# Fitting a minibinder around an aromatic side chain

A phenylalanine projects from a helix of the target, a response regulator receiver from Cyanophyceae, with aliphatic and polar side chains around it. Facing it is a helical minibinder of 89 residues. Every structure and every verdict on binding below comes from computation, and none from measurement.

Target sequence: MKNILVVECDHKFRRLLCQFLRDNNFHVIEANNIFMGSYLANEQYPDLIIYSLEIIEEIGYQTFQNMHENSTPFQIPLIFLTKNTEISYSLKKISQMGAGILLKKTVGFNRILEVIQIQLDKSVEDFHLP

Starting binder: MSERERERERERRRERRRLKKLAENFVKQLREAYRKGDPELQKLGFILSDDEIDELEDTYDELMSDEDIPVQDIASEFGKKQFEIRQRR

Structure prediction before any mutation:
Amino acid sequence: MKNILVVECDHKFRRLLCQFLRDNNFHVIEANNIFMGSYLANEQYPDLIIYSLEIIEEIGYQTFQNMHENSTPFQIPLIFLTKNTEISYSLKKISQMGAGILLKKTVGFNRILEVIQIQLDKSVEDFHLP
Amino acid sequence: MSERERERERERRRERRRLKKLAENFVKQLREAYRKGDPELQKLGFILSDDEIDELEDTYDELMSDEDIPVQDIASEFGKKQFEIRQRR
Repeated sequence: MKNILVVECDHKFRRLLCQFLRDNNFHVIEANNIFMGSYLANEQYPDLIIYSLEIIEEIGYQTFQNMHENSTPFQIPLIFLTKNTEISYSLKKISQMGAGILLKKTVGFNRILEVIQIQLDKSVEDFHLP
Repeated sequence: MSERERERERERRRERRRLKKLAENFVKQLREAYRKGDPELQKLGFILSDDEIDELEDTYDELMSDEDIPVQDIASEFGKKQFEIRQRR
């Protein structure tokens, strides 16, 4: 069973997303802020991390990148979720970090699940290649 | 000290200032939530008492006083304290 860390400050959205992921056979670890998220990422070794983009924007993209690169000995797949309708700036910043996939929260939980599966399958294929 | 080393030091100070601001804003939000006293948020563990918030603030003050601790360790140790407080409930 794969472990997913969800770092999201909006308790309603986080509760609904996490319940949906649990109903789809994931172990879900919740954090409502970047500090708890940073700790749990290092303590629980998730297979994938979902970040609310608003949390990343609050700390700053460069600071987040430095924290992530120094604290992850493995390349943990990242998904960023945003409620913003205009995402061109955010896409640019995430591309400059060289990691992660940006999705709008409005794409729906089934689309988020599809992206999660794609990211987890890529990680498994790389690890188990003969 | 080389210019590359001085630039790295300036970057570290900027990162620490950003983290400090974020932690201050987080503590402010915790105190606001406590004052509001939403019962639903309290059941979910999102409302800490004034004493618990003081513990968190003391922890981050101690961490920020050490110029040698990297930002990722400050963030993780601050999160660890928050986790420990939540486990008491």

The ring is the target's Phe35. Around it gather the binder's Leu19, Leu22, Ala23 and Phe26 from helix 1, and Ala75 and Phe78 from helix 4. Farther along helix 4, Gln82 hydrogen-bonds to target Asn33, and Phe83 lies against target Met36, Tyr39 and Leu40. Each mutant is made from the best design so far, the incumbent, and is compared with it.

## 1. Mutant L19E, F78Y

If the binder is edited by L19E and F78Y, it is predicted to bind far less strongly. Leu19 and Phe78 both rest against target Phe35, and the mutant cannot be placed reliably. Burying a carboxylate beside the ring is a likely cost, but its effect cannot be separated from that of the new tyrosine hydroxyl.

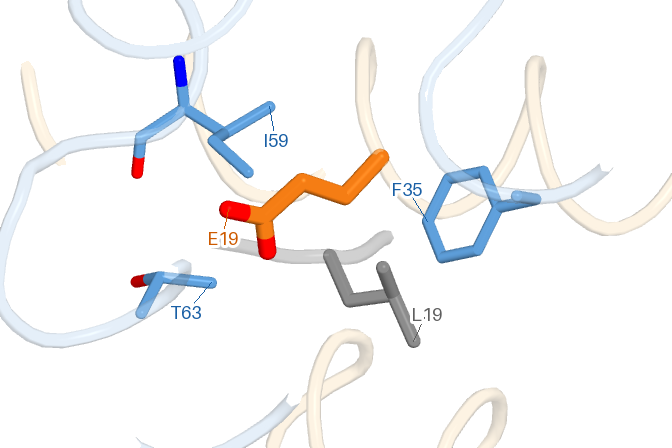
The L19E site, with the old side chain in gray, the new one in orange, and target Phe35, Ile59 and Thr63 in blue. These views use one predicted model apiece and draw its polar contacts as dashes; the text counts only contacts that most of the models share.

## 2. Mutant F78L

Once F78L is introduced, the binder is expected to hold the target more loosely. Phe78 meets target Phe35 ring to ring, whereas the mutant yields no dependable model of the complex. Leucine is also hydrophobic, so the loss suggests that size or shape matters at this position on helix 4.

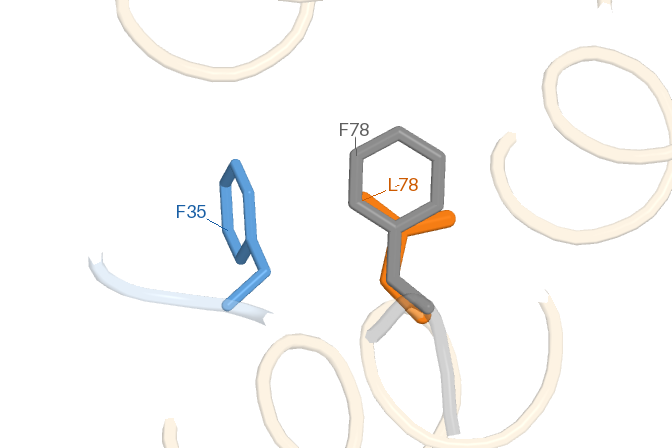
F78L beside target Phe35.

## 3. Mutant A23F, F78L

The binder bearing A23F and F78L is predicted to engage the target far less tightly than the incumbent does. Both original residues touch target Phe35, and the mutant has no convincing bound arrangement. A ring added on helix 1 evidently fails to replace the one removed from helix 4, and the drop exceeds that for F78L alone.

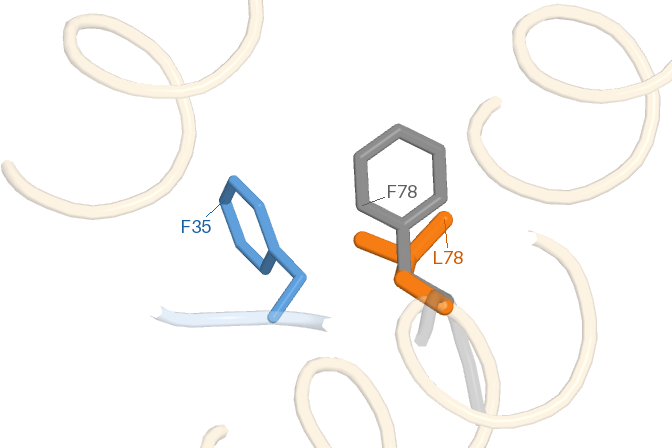
The F78L site of the double mutant, overlaid on the incumbent near target Phe35.

## 4. Mutant A23F

With A23F alone, predicted binding is far weaker. The methyl group of Ala23 lies directly against target Phe35, so a benzyl group probably claims space that the target's ring needs. The mutant's contacts are uncertain, but this substitution is enough by itself to cause a large loss.

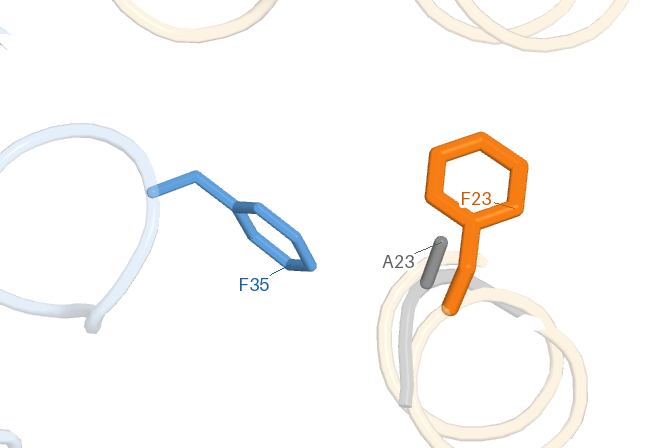
A23F, overlaid on the incumbent beside target Phe35.

## 5. Mutant F78V

Once F78V is made, the computed hold on the target is much looser. No trustworthy placement shows what becomes of the contact between binder Phe78 and target Phe35. Valine is shorter than leucine and less favorable in a helix, and either property could explain why it fares worse. The starting design remains the incumbent.

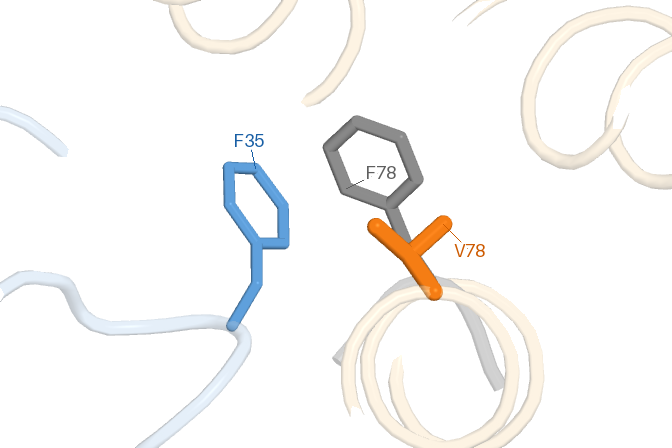
F78V, superposed on the incumbent, with target Phe35.

## 6. Mutant F26L

The binder bearing F26L is predicted to engage the target more tightly than the incumbent does. Leu26, on helix 1, touches target Asn33 and Phe35 just as Phe26 does, so the contacts do not explain the gain. The smaller side chain may settle more easily among its present neighbors. F26L is carried forward.

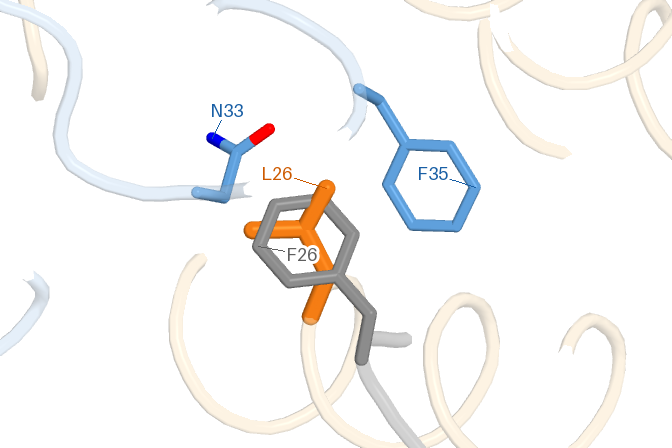
F26L beside target Asn33 and Phe35.

## 7. Mutant N25E, E40D

If the new incumbent receives N25E and E40D, it is expected to bind less strongly. Asn25 on helix 1 only grazes target Glu58, while Glu40 on helix 2 forms a salt bridge with target Arg15. Neither replacement keeps a steady contact. Aspartate may be too short for the bridge, and Glu25 may be repelled by target Glu58, but the pair does not distinguish these effects.

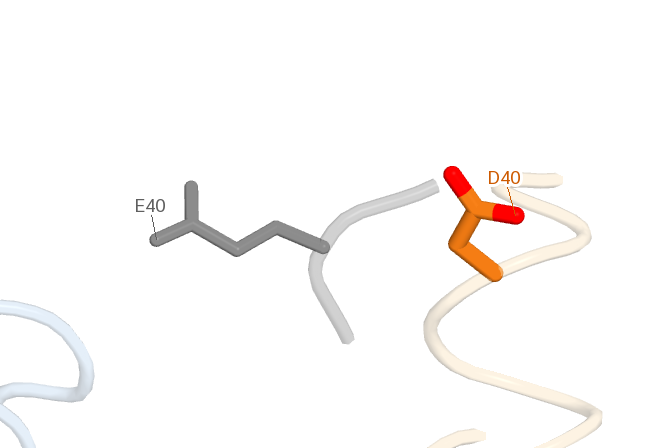
E40D, with the old binder overlaid on the new model and no target residue near enough to draw.

## 8. Mutant F78L with Leu26

Once F78L is added to the Leu26 design, the binder is predicted to hold the target more loosely. Here Leu78 is modelled against target Phe35, the same partner that Phe78 has. Keeping a contact does not guarantee its quality, and leucine presumably covers the target's ring less well.

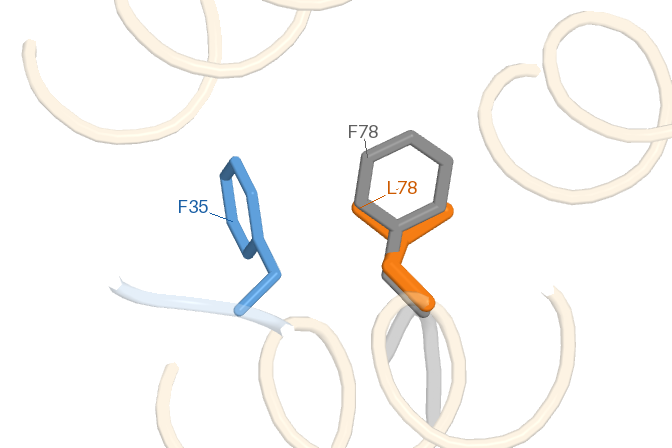
F78L in the Leu26 design, next to target Phe35.

## 9. Mutant A23F with Leu26

The Leu26 binder bearing A23F engages the target far less tightly in the prediction. Ala23 touches target Phe35, and enlarging it again leaves no credible complex. The smaller residue one turn away, at binder position 26, apparently does not make room for a ring at 23.

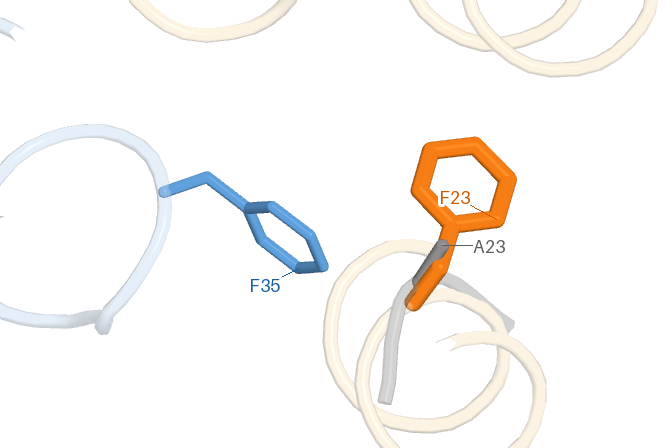
A23F, overlaid on the Leu26 design beside target Phe35.

## 10. Mutant L22H, L26E

If L22H and L26E are made together, binding is predicted to be far weaker. Leu22 lies against target Phe35, Glu58 and Ile59, and Leu26 against target Asn33 and Phe35. The mutant finds no well-defined position. Both replacements put polar groups where they would have to shed water, a plausible penalty, although the share of each is unknown.

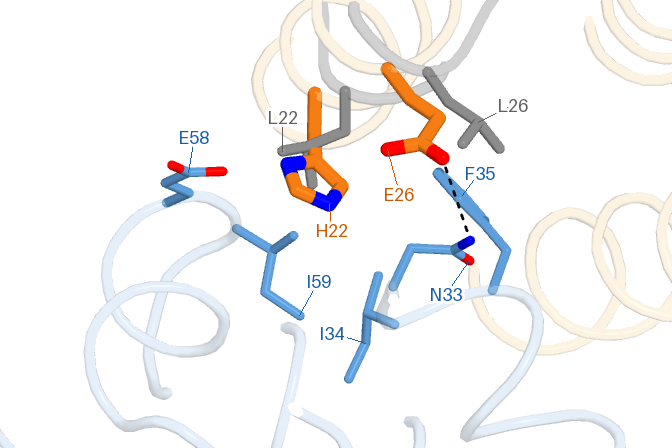
L22H and L26E among target Asn33, Ile34, Phe35, Glu58 and Ile59.

## 11. Mutant A23V, A75I

Once A23V and A75I are introduced, the binder is expected to hold the target more tightly. Val23 keeps alanine's contact with target Phe35. On helix 4, Ile75 retains the contacts of Ala75 with target Phe35 and Met67 and also reaches Ile59. Elsewhere, binder Glu15 and Gln72 lose their packing against target Thr63 and Asn70, respectively.

Larger aliphatic groups probably fill space that the alanines leave empty, though neither substitution can be credited alone. Both join Leu26 in the incumbent.

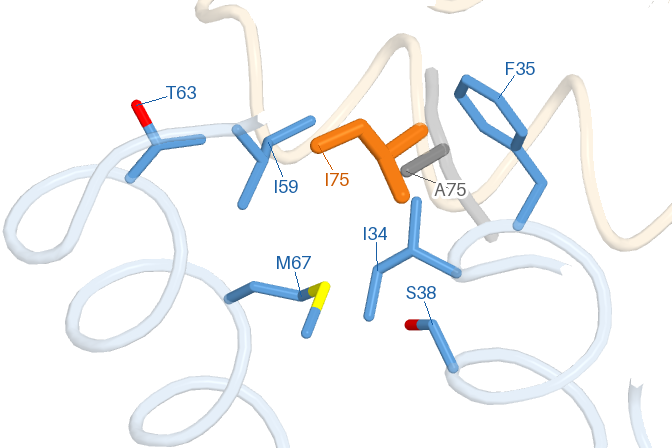
A75I among target Ile34, Phe35, Ser38, Ile59, Thr63 and Met67.

## 12. Mutant R18Q

The binder bearing R18Q is computed to engage the target less tightly than the incumbent does. Arg18, on helix 1, hydrogen-bonds to the backbone of target Ile59, a residue that the shorter Gln18 merely brushes. Binder Glu15 also trades a hydrogen bond to target Thr63 for one to Asn66. Arginine's reach seems useful at this edge of the site.

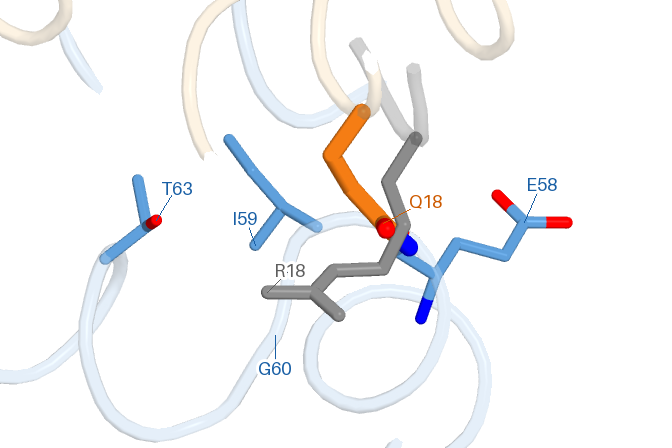
R18Q near target Glu58, Ile59, Gly60 and Thr63.

## 13. Mutant G79M, Q82I

If helix 4 is edited by G79M and Q82I, the binder is predicted to bind far less strongly. Gly79 skims target Phe35, Met36 and Tyr39, while Gln82 hydrogen-bonds to target Asn33 and leans on Met36. The mutant has no reliable bound geometry. Methionine may crowd a close approach between helices, and isoleucine's side chain cannot make the hydrogen bond. Either could be responsible.

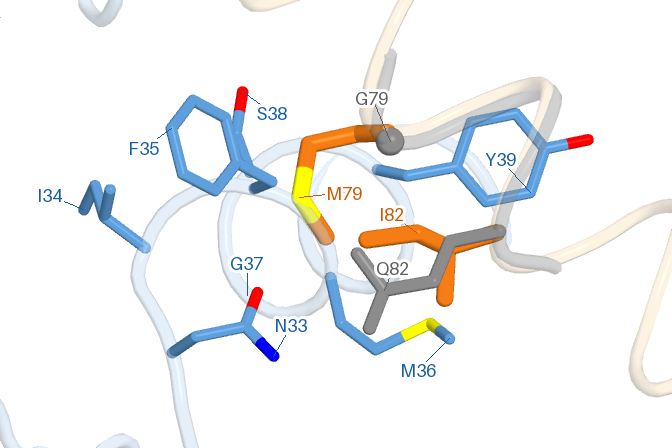
G79M and Q82I, overlaid on the incumbent along the target from Asn33 to Tyr39.

## 14. Mutant F78I

Once F78I is made, the binder is predicted to hold the target about as before. Ile78 preserves the contact with target Phe35, although binder Ile75 parts from target Met67 and binder Arg86 from target Met36. An aromatic ring is thus dispensable in this setting. The contrast with leucine and valine may reflect isoleucine's shape or the support now given by Val23 and Ile75. The incumbent keeps Phe78.

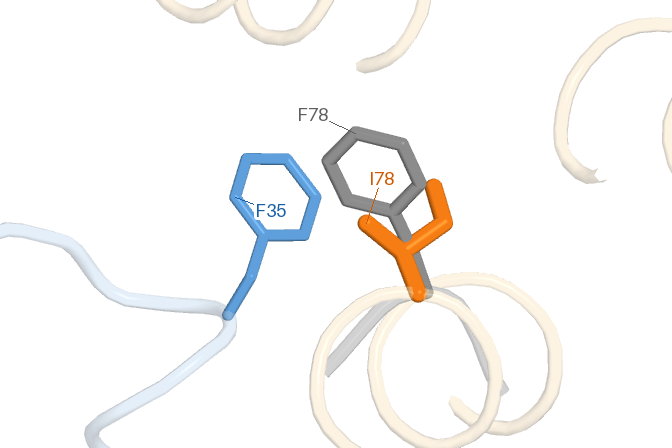
F78I beside target Phe35.

## 15. Mutant K80D, Q82R

The binder bearing K80D and Q82R is expected to engage the target far less tightly. On helix 4, Lys80 lies along target Tyr39, and Gln82 meets target Asn33 and Met36. The new residues cannot be located with confidence. Aspartate lacks lysine's long hydrocarbon stem, and arginine may fit poorly where a neutral amide sits, but neither is tested alone.

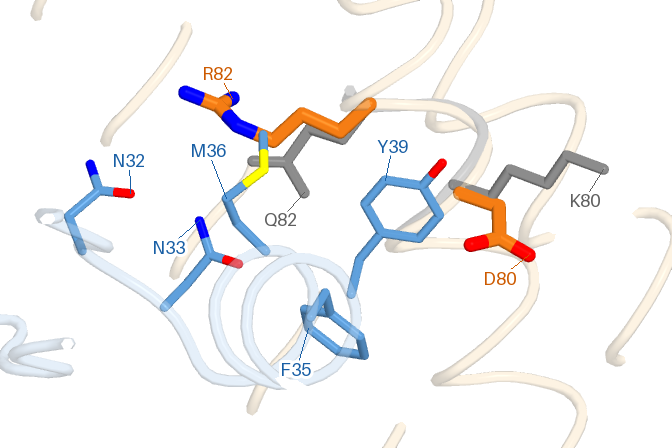
K80D and Q82R, superposed on the incumbent near target Asn32, Asn33, Phe35, Met36 and Tyr39.

## 16. Mutant L26F

If the incumbent is edited by L26F, it is predicted to bind more strongly. Either residue touches target Asn33 and Phe35. Elsewhere, binder Glu15 gains a hydrogen bond to target Asn66, Arg18 gains contact with target Gly60, and Arg86 leaves target Met36.

The preference is the reverse of that in mutant 6, and the backgrounds differ only by Val23 and Ile75. These may seat the binder in a way that suits the larger ring. Phe26 is carried forward.

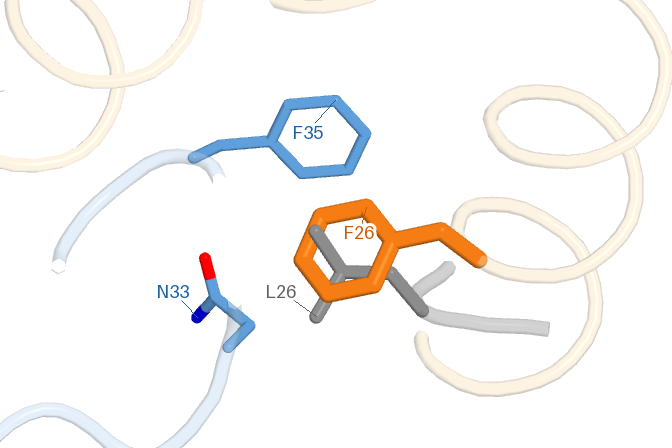
L26F beside target Asn33 and Phe35.

## 17. Mutant F26W

Once F26W is introduced, modelled binding is looser. Trp26 keeps phenylalanine's contacts with target Asn33 and Phe35, but the hydrogen bond from binder Gln82 to target Asn33 disappears. The bulkier indole probably disturbs this neighboring polar pair.

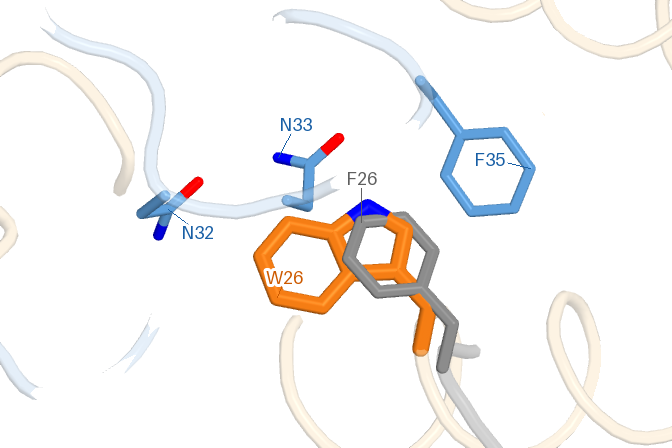
F26W near target Asn32, Asn33 and Phe35.

## 18. Mutant E15R, G79I

The binder bearing E15R and G79I is predicted to engage the target far less tightly than the incumbent does. Glu15, on helix 1, hydrogen-bonds to target Thr63 and Asn66, and Gly79 sits just against target Phe35, Met36 and Tyr39. No dependable complex emerges for the mutant. Arginine may forfeit those bonds and isoleucine may wedge the helices apart, but their contributions remain entangled.

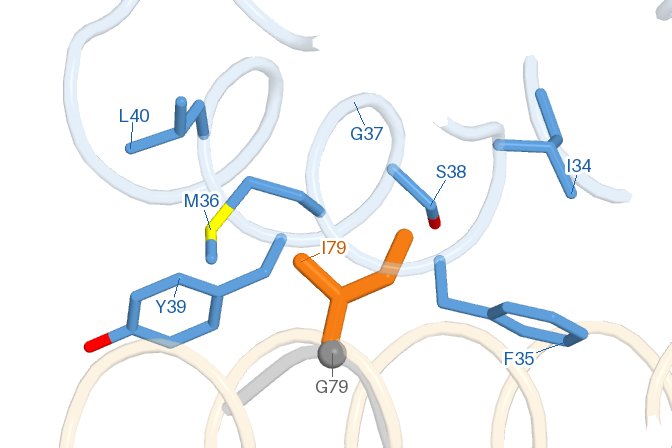
G79I, overlaid on the incumbent along the target from Ile34 to Leu40.

## What the target asks of a binder

The best design of the series is mutant 16, which differs from the start only by A23V and A75I. Its interface is modelled with confidence, and its predicted binding is far stronger than that of the start.

Final binder: MSERERERERERRRERRRLKKLVENFVKQLREAYRKGDPELQKLGFILSDDEIDELEDTYDELMSDEDIPVQDIISEFGKKQFEIRQRR

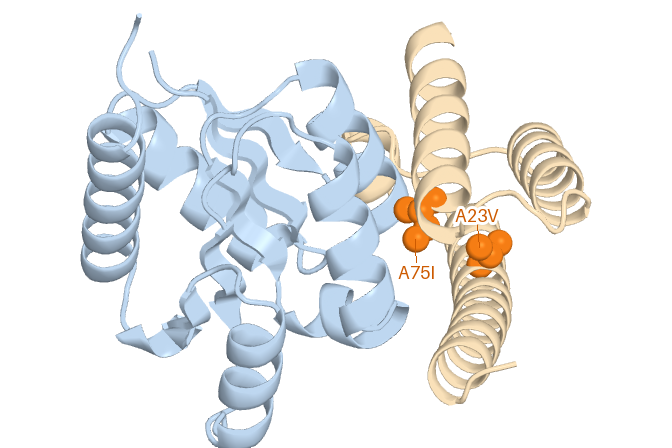
The whole final complex, with the target in pale blue, the binder in pale orange, and binder Val23 and Ile75 as orange spheres.

The predictions favor a fitted hydrophobic pocket around target Phe35, built from binder Leu19, Leu22, Val23, Phe26, Ile75 and Phe78. Positions 23 and 75 do better as a pair of branched aliphatic residues than as alanines. With that pair present, position 26 prefers phenylalanine to leucine or tryptophan, and position 78 accepts phenylalanine or isoleucine.

Around the pocket, the favored design has hydrogen bonds from Glu15 to target Thr63 and Asn66, from Ser76 to target Asn42, and from Gln82 to target Asn33. The long side chains of Arg18 and Lys80 reach target Ile59 and Tyr39, respectively. Phe83 covers target Met36, Tyr39 and Leu40, and Leu41 and Phe46 meet target His11, though no mutant tests these hydrophobic contacts.

The predictions disfavor phenylalanine at binder position 23 and, at least beside the original alanines, leucine or valine at 78. Paired substitutions also argue, less conclusively, against polar or charged groups in the pocket, bulk in place of Gly79, replacing Gln82, and combining N25E with E40D.